Nanobody design against a phosphoribulokinase/uridine kinase domain-containing protein

The site posed a problem of mixed chemistry: helices carrying both polar and aliphatic side chains lay beside strands and loops, and a binder had to cover the greasy parts without leaving polar groups unpartnered. The target was a phosphoribulokinase/uridine kinase domain-containing protein from Leotiomyceta, and the binder was a nanobody. All structures were modelled, and whether a change raised, lowered or preserved binding was computed rather than measured.

Target sequence: MFSSLSPPKARFDSSRSSSPQESKRIVVGIAGVPGSGKTTLASLTAARVNELYLESHRDEDPVAVAVPMDGFHYTREHLAGMANAAEAIHRRGAAFTFDAEGFRRLIESLTAPESKTVTAPSFDHATKDPVADAITIPPSTRIVLVEGNYCALDKPVWRDAAALLTERWFIDTPPSLAHQRLATRHLASGIVATAEEGWARATGPDDLNAQEIRACRLPCDEVLLIT

Starting nanobody: QVQLVESGGGLVQAGGSLRLSCAASGRTSIIYAMGWFRQAPGKERESVAAIDWRSGNTHYADSVKGRFTISRDNSKNTVYLQMNSLKPEDTAVYYCAAAGSYSISDEDAYIYWGQGTQVTVSS

The predicted pose of the binder on its target:
């Protein structure tokens, strides 16, 4: 398992980023269907890059961070105010229920020629709403792993954000495994009360999102096959 | 490498209190969040509480809000879980975990895990 999660050494070699102010950040988008393992991959990759970096830079700050897309969910209040509110609430997690423009602006800020402090929202799973400016990415962070369903989506606004990424990675997870993971997560998180309800959600609304992700996927630099 | 060591588990009567501790050691500068998870026999592991390592923002499962408090002592690289008004349904193995991601309430972000400490609440 660890071999599929190890970053290519050339991409994350800290010697190539000698001056934060004089080079762009490396920003990798990690995409995949719901339940594909994006969050774990991003977290492991960031941790591994930092371990390697700090072996030769013992007293420095970590160079890598993983940042989720889920902070760009529209709030539940926002969804309720939309013209198609009933659909938006039912389909929460679909691309149109996210603040795609906000996500594009984040990627623009992260990839700017001169790196500045950038903030991003987080998602609070207890309140089920985003929290503005909860994440701070200082200029010293040179590698950002942004993970989310739509990091490689070929749709308006999303494709503009994806075009700015240094690389796009896709986790190719068999539908049955993705459904199983997601149904388990829904039950464990309390979104549903029974295993049958978890499966119904995973194979219903979540699967519609998965179909769009697969059908509208941009070319990716890495495709990770999960078995 | 990051190592996590839990302590403070044990047997307590319903209505009682326990305080769990988790000491982090090794390369702790790569940690973005720490949290407590629990697994009762025959159940899926679930998030209990988490704290953002930088901001101090906290997250709690609905089942423990108002009863449990997560806190941290950065000088000791330690997180605590104060558990008050304990109920038999709080009986579980409690795990400390650390994340390399800002998704502090998402178990999938937690990549370093302790070995667990048993908490048993008698009726």
């Amino acid at each position: 398992m660890f071999s599929s999660l190890s970053p290519p050494k050339a991409r994350f070699d800290s010697s190539r980023s000698s001056s934060p102010q004089e080079s762009k950040r490396i920003v990798v988008g990690i995409a995949g269907v719901p339940g594909s393992g994006k969050t774990t991959l991003a977290s492991l990759t960031a941790a591994r890059v930092n371990e390697l970096y700090l072996e030769s830079h013992r007293d420095e700050d970590p160079v890598a961070v993983a940042v989720p897309m889920d902070g760009f969910h529209y709030t539940r209040e926002h969804l309720a105010g939309m013209a198609n509110a009933a659909e938006a609430i039912h389909r929460r997690g679909a691309a149109f229920t996210f603040d795609a423009e906000g996500f594009r602006r984040l990627i623009e800020s992260l990839t700017a020629p001169e790196s500045k402090t950038v903030t991003a929202p987080s998602f609070d799973h207890a309140t089920k709403d985003p929290v503005a400016d909860a994440i701070t990415i200082p200029p010293s962070t040179r590698i950002v792993l942004v993970e989310g369903n739509y990091c490689a989506l070929d749709k308006p606004v999303w494709r503009d954000a994806a075009a700015l990424l240094t690389e796009r990675w896709f986790i190719d997870t068999p539908p049955s495994l993705a459904h199983q993971r997601l149904a388990t997560r829904h039950l464990a998180s309390g979104i549903v009360a029974t295993a049958e309800e978890g499966w119904a959600r995973a194979t219903g609304p979540d699967d519609l999102n998965a179909q769009e992700i697969r059908a509208c996927r941009l070319p990716c630099d890495e495709v990770l096959l999960i078995t | 490498q990051v190592q996590l060591v839990e302590s403070g588990g044990g047997l307590v009567q319903a209505g009682g209190s326990l305080r769990l501790s988790c000491a982090a050691s090794g390369r702790t500068s790569i940690i973005y969040a720490m949290g407590w998870f629990r697994q009762a026999p025959g159940k899926e592991r679930e998030s209990v509480a988490a704290i953002d390592w930088r901001s101090g923002n906290t997250h709690y499962a609905d089942s423990v809000k108002g009863r449990f408090t997560i806190s941290r002592d950065n000088s000791k690289n330690t997180v605590y879980l104060q558990m008050n008004s304990l109920k038999p349904e709080d009986t579980a193995v409690y795990y400390c975990a650390a994340a390399g991601s800002y998704s502090i309430s998402d178990e999938d972000a937690y990549i370093y895990w302790g070995q667990g400490t048993q908490v048993t609440v008698s009726s």

Numbering ran sequentially along each chain, with no antibody scheme. Every swap was made in the binder, on the current lead, which at first was the starting nanobody.

The first candidate carried S101G + S103E + S105Y + I111L, all in CDR3. S101 had grazed target S43, A66 and P68, S103 rested on P68, S105 hydrogen-bonded to H125, and I111 lay against S43 and L44. The modelled complex appeared far less stable than the current lead's. Y105 spread over target F123, D124 and H125 without the hydrogen bond, and the backbones of binder G100 and A109 lost their bonds to S43. These polar losses may have outweighed the added aromatic contact.

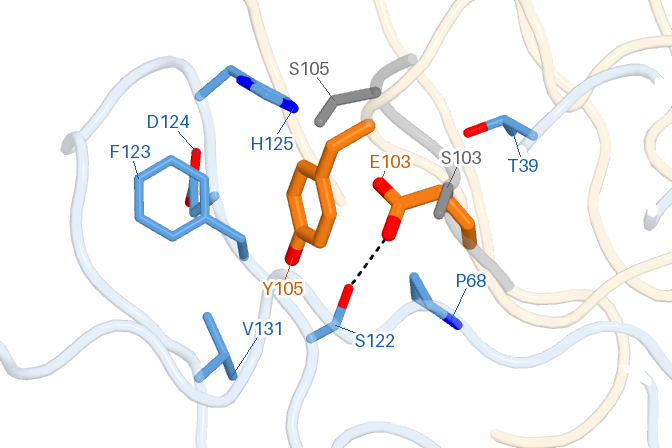
S105Y and S103E near target P68, F123, D124 and H125, with old side chains gray, new ones orange and target residues blue. Each close-up shows one of several predicted models, with close polar atoms joined by dashes; the text counts only contacts that most of the models share.

Next came Y32F + G100L + Y102F + A109S. In CDR1, Y32 had touched target V65 and hydrogen-bonded to the A64 backbone. In CDR3, Y102 lay on V65 and I135, while G100 and A109 bonded to S43 through their backbones. Judged against the current lead, the set conferred greatly diminished predicted binding. The model could not place the binder reliably, so the contacts offered no explanation.

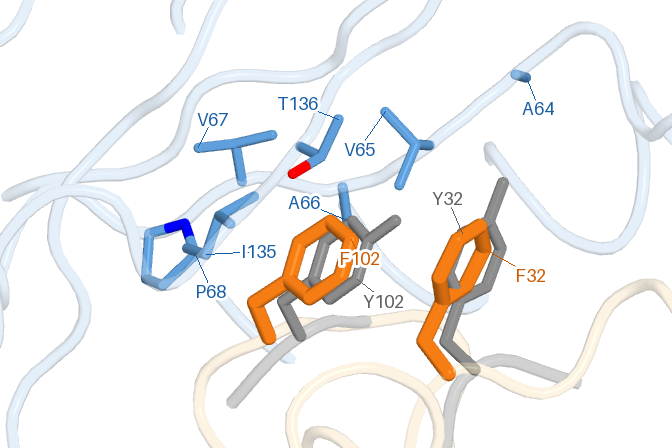
Y102F and Y32F near target A64, V65 and I135.

G100L was then tried alone, replacing the glycine whose backbone bonded to target S43. This binder showed a large loss of predicted affinity. The leucine reached target A47 and binder S101 gained a bond to S43, but G100's bond disappeared, as did those from A109 to S43 and Y32 to A64. A leucine was probably too bulky to let the loop sit close to the helix.

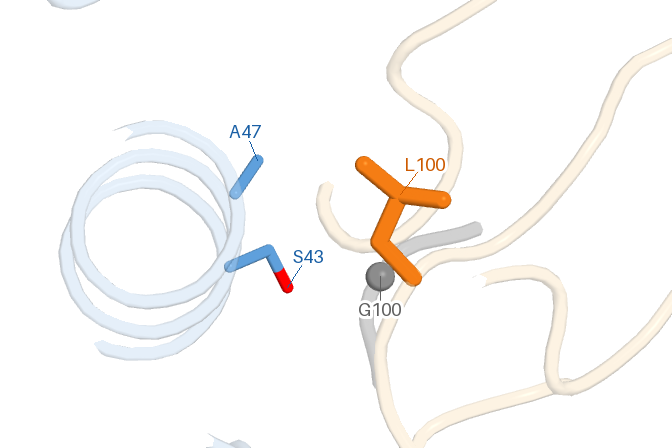
G100L beside target S43 and A47.

In R27N + R54P + D106Y + I111L, the outgoing R27 of CDR1 had leaned on target L54, and R54 of CDR2 had no steady partner. D106 had brushed T39 and H125, and I111 covered S43 and L44. The computed binding call was much weakened relative to the current lead. No dependable binding geometry emerged, and no one swap could be blamed.

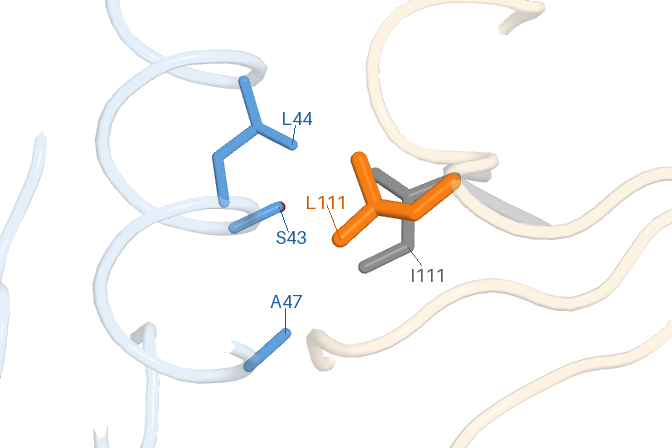
I111L beside target S43, L44 and A47.

R27Y exchanged the arginine resting on target L54 for an aromatic ring. The binder was now predicted to bind more readily, and it became the current lead. Y27 lay across target E51, L54 and E55, and binder I30 reached P62. The broader coverage of the helix apparently outweighed the loss of hydrogen bonds from Y32 to A64, G100 to S43 and S105 to H125.

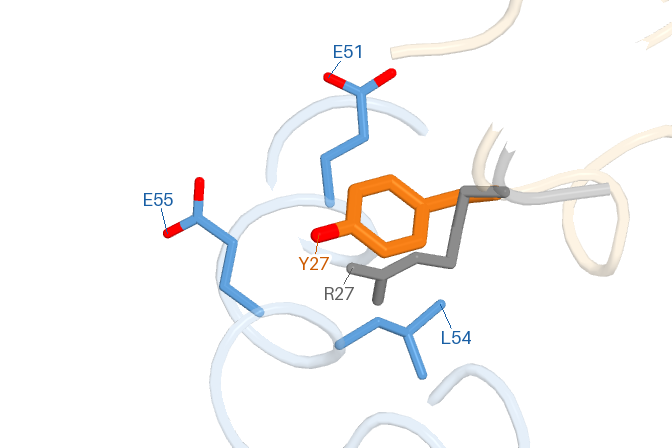
R27Y beside target E51, L54 and E55.

Y32W enlarged a ring that, in this lead, lay only against target V65. In the model, the variant engaged the target less strongly than the current lead did. W32 still reached only V65, while the binder shifted. G100 regained its bond to S43, but I30 left P62 and D106 lost a hydrogen bond to T39. In this setting the larger ring seemed to displace the binder without finding new surface.

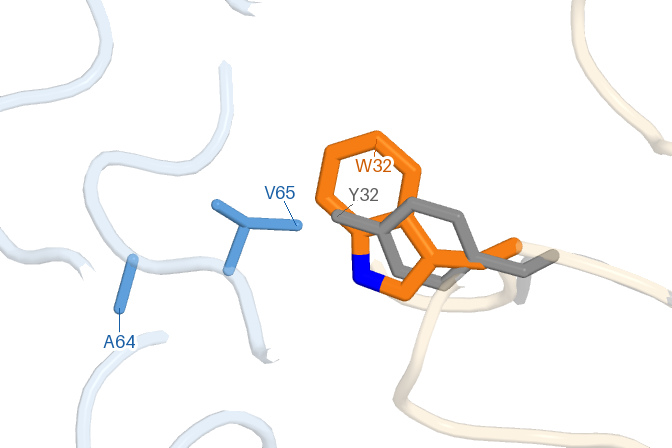
Y32W beside target A64 and V65.

Y27T + S103A + D106P followed. Y27 had covered target E51, L54 and E55, S103 had skimmed T39, P68 and E147, and D106 had hydrogen-bonded to T39. Carrying these swaps, the predicted complex appeared far less stable than the current lead's. T27 only grazed L54, A103 hardly met P68, and P106 rested on H125 with no bond to T39. Lost reach at position 27 and the lost hydrogen bond were both plausible causes.

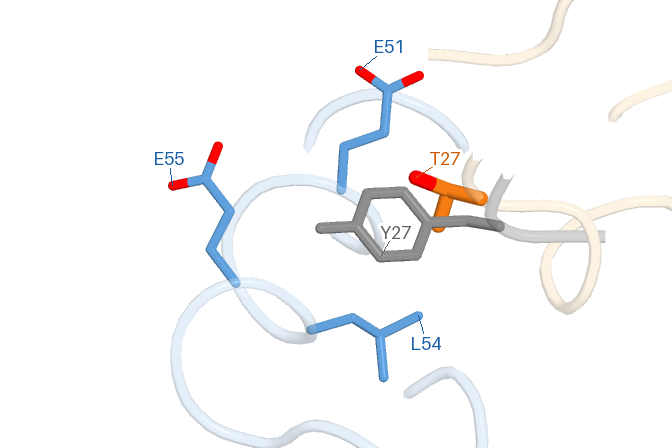
Y27T beside target E51, L54 and E55.

A99S + G100A + I104Y altered three CDR3 residues that were nearly idle in this lead: G100 grazed target S43, and the other two had no steady contact. Together they conferred improved predicted binding and were carried forward. S99 hydrogen-bonded to S43. A100 nestled against A46 and A47, bonded to S43 through its backbone and paired backbone to backbone with A66, while Y104 brushed S122, A134 and I135. Binder S101 and Y32 also bonded to the backbones of A66 and A64, respectively. A methyl group plausibly fitted where leucine had crowded the loop, though the credit belonged to the set.

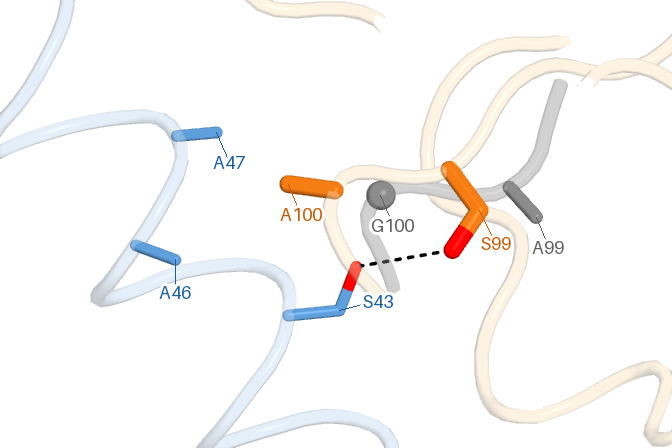
G100A and A99S beside target S43, A46 and A47.

Y102W replaced a tyrosine that lay on target V65 and I135, paired its backbone with A66 and hydrogen-bonded to the T136 backbone. Compared with the current lead, the binder showed a large loss of computed affinity. W102 touched I135 and T136 but gave up V65 and both hydrogen bonds. The bonds from S99 to S43 and Y32 to A64 also went, and binder D106 came near the like-charged target D70. The indole probably pushed the loop off the strand.

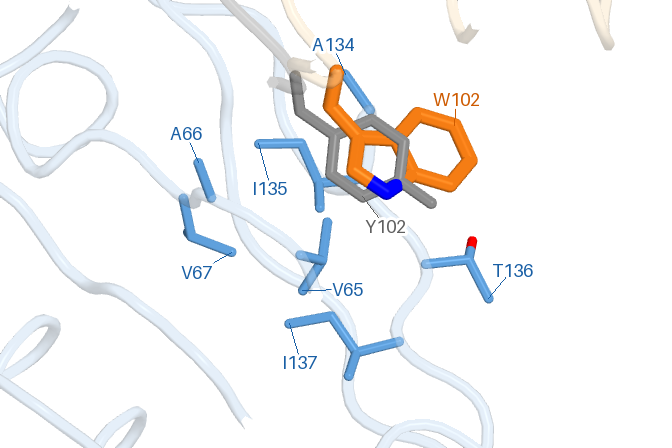
Y102W among target V65, A66, I135 and T136.

The next candidate was Y32W + R54F + Y112W. Y32 by then touched target P62, A64 and V65 and bonded to the A64 backbone. R54 grazed P62 and P138, and Y112 of CDR3 touched A47 and hydrogen-bonded to E51. Predicted binding was much weakened relative to the current lead. W32 met R16 and V65, F54 brushed D13, and W112 kept only A47. The bonds to A64 and E51 were gone, along with that from S99 to S43, suggesting that the new rings had cost polar anchors.

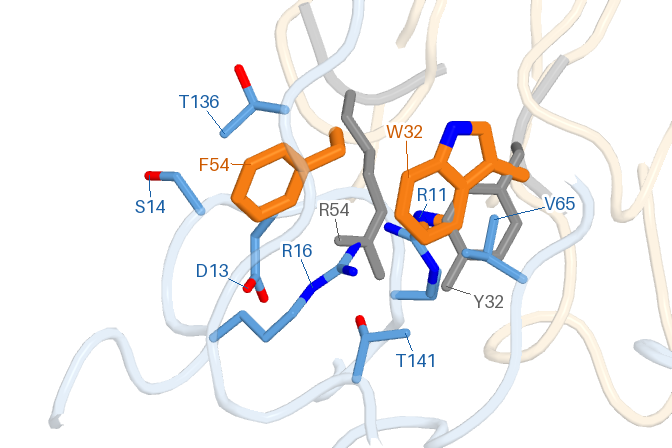
Y32W and R54F near target D13, R16 and V65.

Y32W was also tried alone on this lead, replacing the tyrosine that spanned target P62, A64 and V65 and bonded to A64. The binder was now expected to bind far less readily. W32 retained only V65, while binder S101 lost its bond to A66 and S103 left P68. With these neighbors, tryptophan seemed unable to take over the tyrosine's seat without disturbing CDR3.

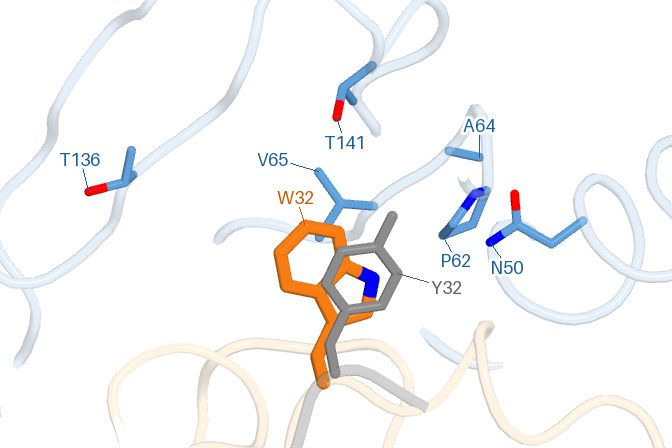
Y32W near target P62, A64 and V65.

S55N changed a CDR2 serine with no steady target contact. The variant was predicted to engage the target about as strongly as the current lead, and it was not kept. N55 hydrogen-bonded to the backbone of target A134, but a bond at the rim may have done little more than replace one to water.

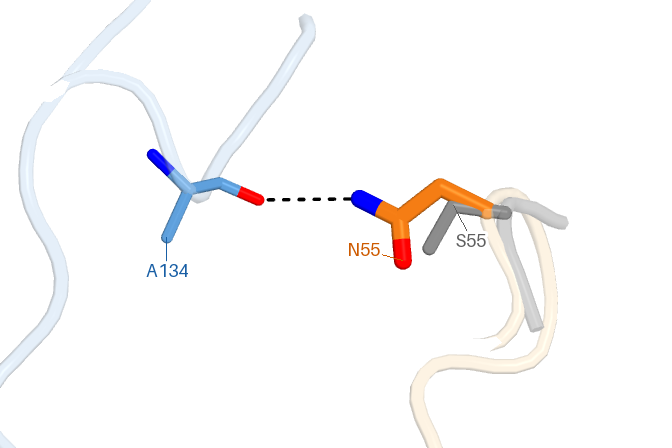
S55N beside target A134.

Y27R + S29G + Y32W + Y102L came next. Y27 now touched only target E51, and S29 of CDR1 grazed L54 and P62. Y32 sat on P62, A64 and V65, and Y102 on V65 and I135, both with hydrogen bonds to the target backbone. The modelled complex appeared more stable than the current lead's, and all four swaps were kept. R27 formed salt bridges with E51 and E55, while G29 remained marginal. W32 kept the tyrosine's contacts, including the A64 bond, and added P138 and T141. L102 preserved V65, I135 and the backbone pairing with A66. Binder N57 gained bonds to A134 and T136, and S105 bonded to H125 again.

Positions 32 and 102 both leaned on V65, so the smaller leucine may have made room for a tryptophan that had fared poorly beside Y102. No variant isolated that pair.

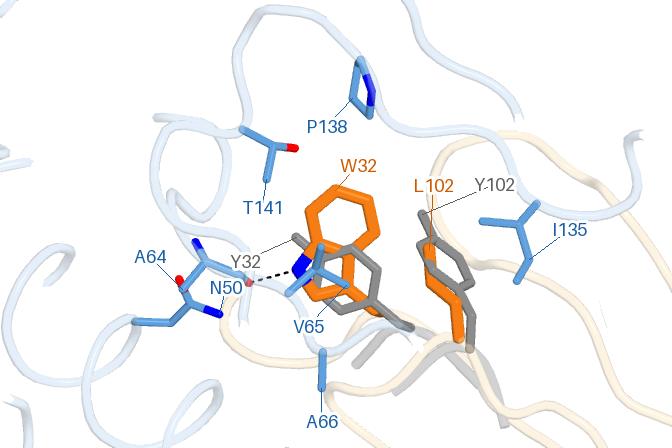
Y32W and Y102L among target A64, V65, I135, P138 and T141.

In R54K + S105R + D106T + D108N, R54 had rested on target P62, S105 had bonded to H125, and D106 had skimmed T39 and H125. D108 of CDR3 had touched T39, bonded to T40 through its backbone and formed a salt bridge with R185. Judged against the current lead, the set conferred greatly diminished predicted binding. K54 stayed on P62, T106 grazed H125, and R105 bonded to the F123 backbone instead of H125. Neutral N108 kept T39 and T40 but lost R185, and the binder shifted, breaking R27's salt bridge with E51. The lost charge pairs probably contributed.

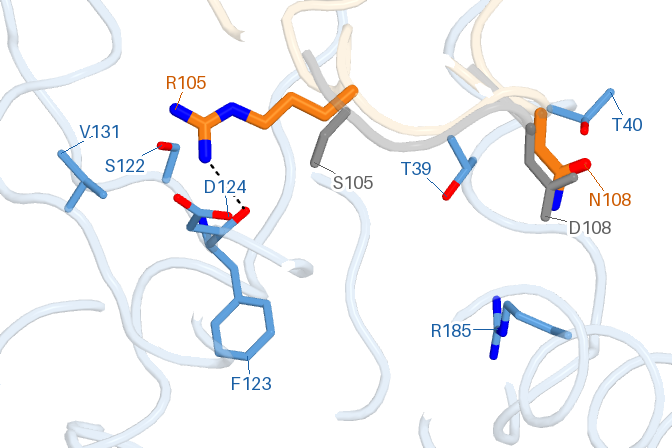
D108N and S105R near target T39, T40, F123 and R185.

R27S + S99V + Y104M replaced the arginine paired with target E51 and E55, the serine bonded to S43, and a tyrosine that now lay on I135 and bonded to the A134 backbone. The binder showed a large loss of predicted affinity against the current lead. S27 and M104 found no steady partners, and V99, lacking a hydroxyl, only brushed S43. Binder A100 also lost its bond to S43. Each swap removed a polar contact, and their shares could not be separated.

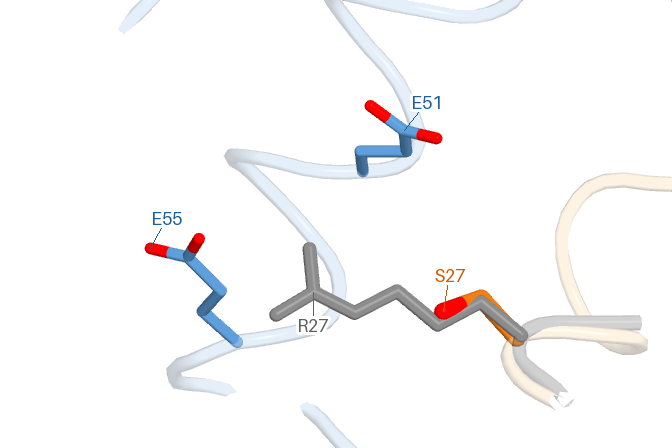
R27S beside target E51 and E55.

The best design overall was the lead produced by Y27R + S29G + Y32W + Y102L. It differed from the start by S29G + Y32W + A99S + G100A + Y102L + I104Y, with arginine restored at 27. Its predicted binding was far better than the start's, and its interface was modelled with confidence.

Final nanobody: QVQLVESGGGLVQAGGSLRLSCAASGRTGIIWAMGWFRQAPGKERESVAAIDWRSGNTHYADSVKGRFTISRDNSKNTVYLQMNSLKPEDTAVYYCAASASLSYSDEDAYIYWGQGTQVTVSS

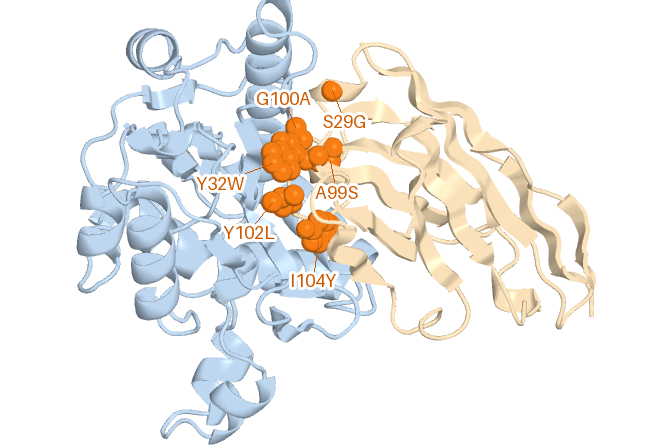
The whole final complex, with the target pale blue, the binder pale orange and side chains that differ from the start as orange spheres.

The predictions favored a CDR3 held close against target S43 and the strand at A66. That meant a small hydroxyl at binder position 99, a methyl at 100, and intact backbone hydrogen bonds from 100, 102 and 109. The hydrophobic patch around target V65 and I135 was best covered by binder W32 with L102, while Y104 lay on I135 and bonded to A134. Binder position 27 was best served by a side chain long enough to reach target E51 and E55, either tyrosine or, in the final setting, arginine. The best design also kept binder D108 opposite target R185, S105 at H125 and I111 against S43 and L44.

The clearest things to avoid, by the same predictions, were leucine at 100, tryptophan at 102, and tryptophan at 32 while 102 remained tyrosine. Short side chains at 27 and removal of the charge at 108 were also disfavored, though only ever tested alongside other swaps.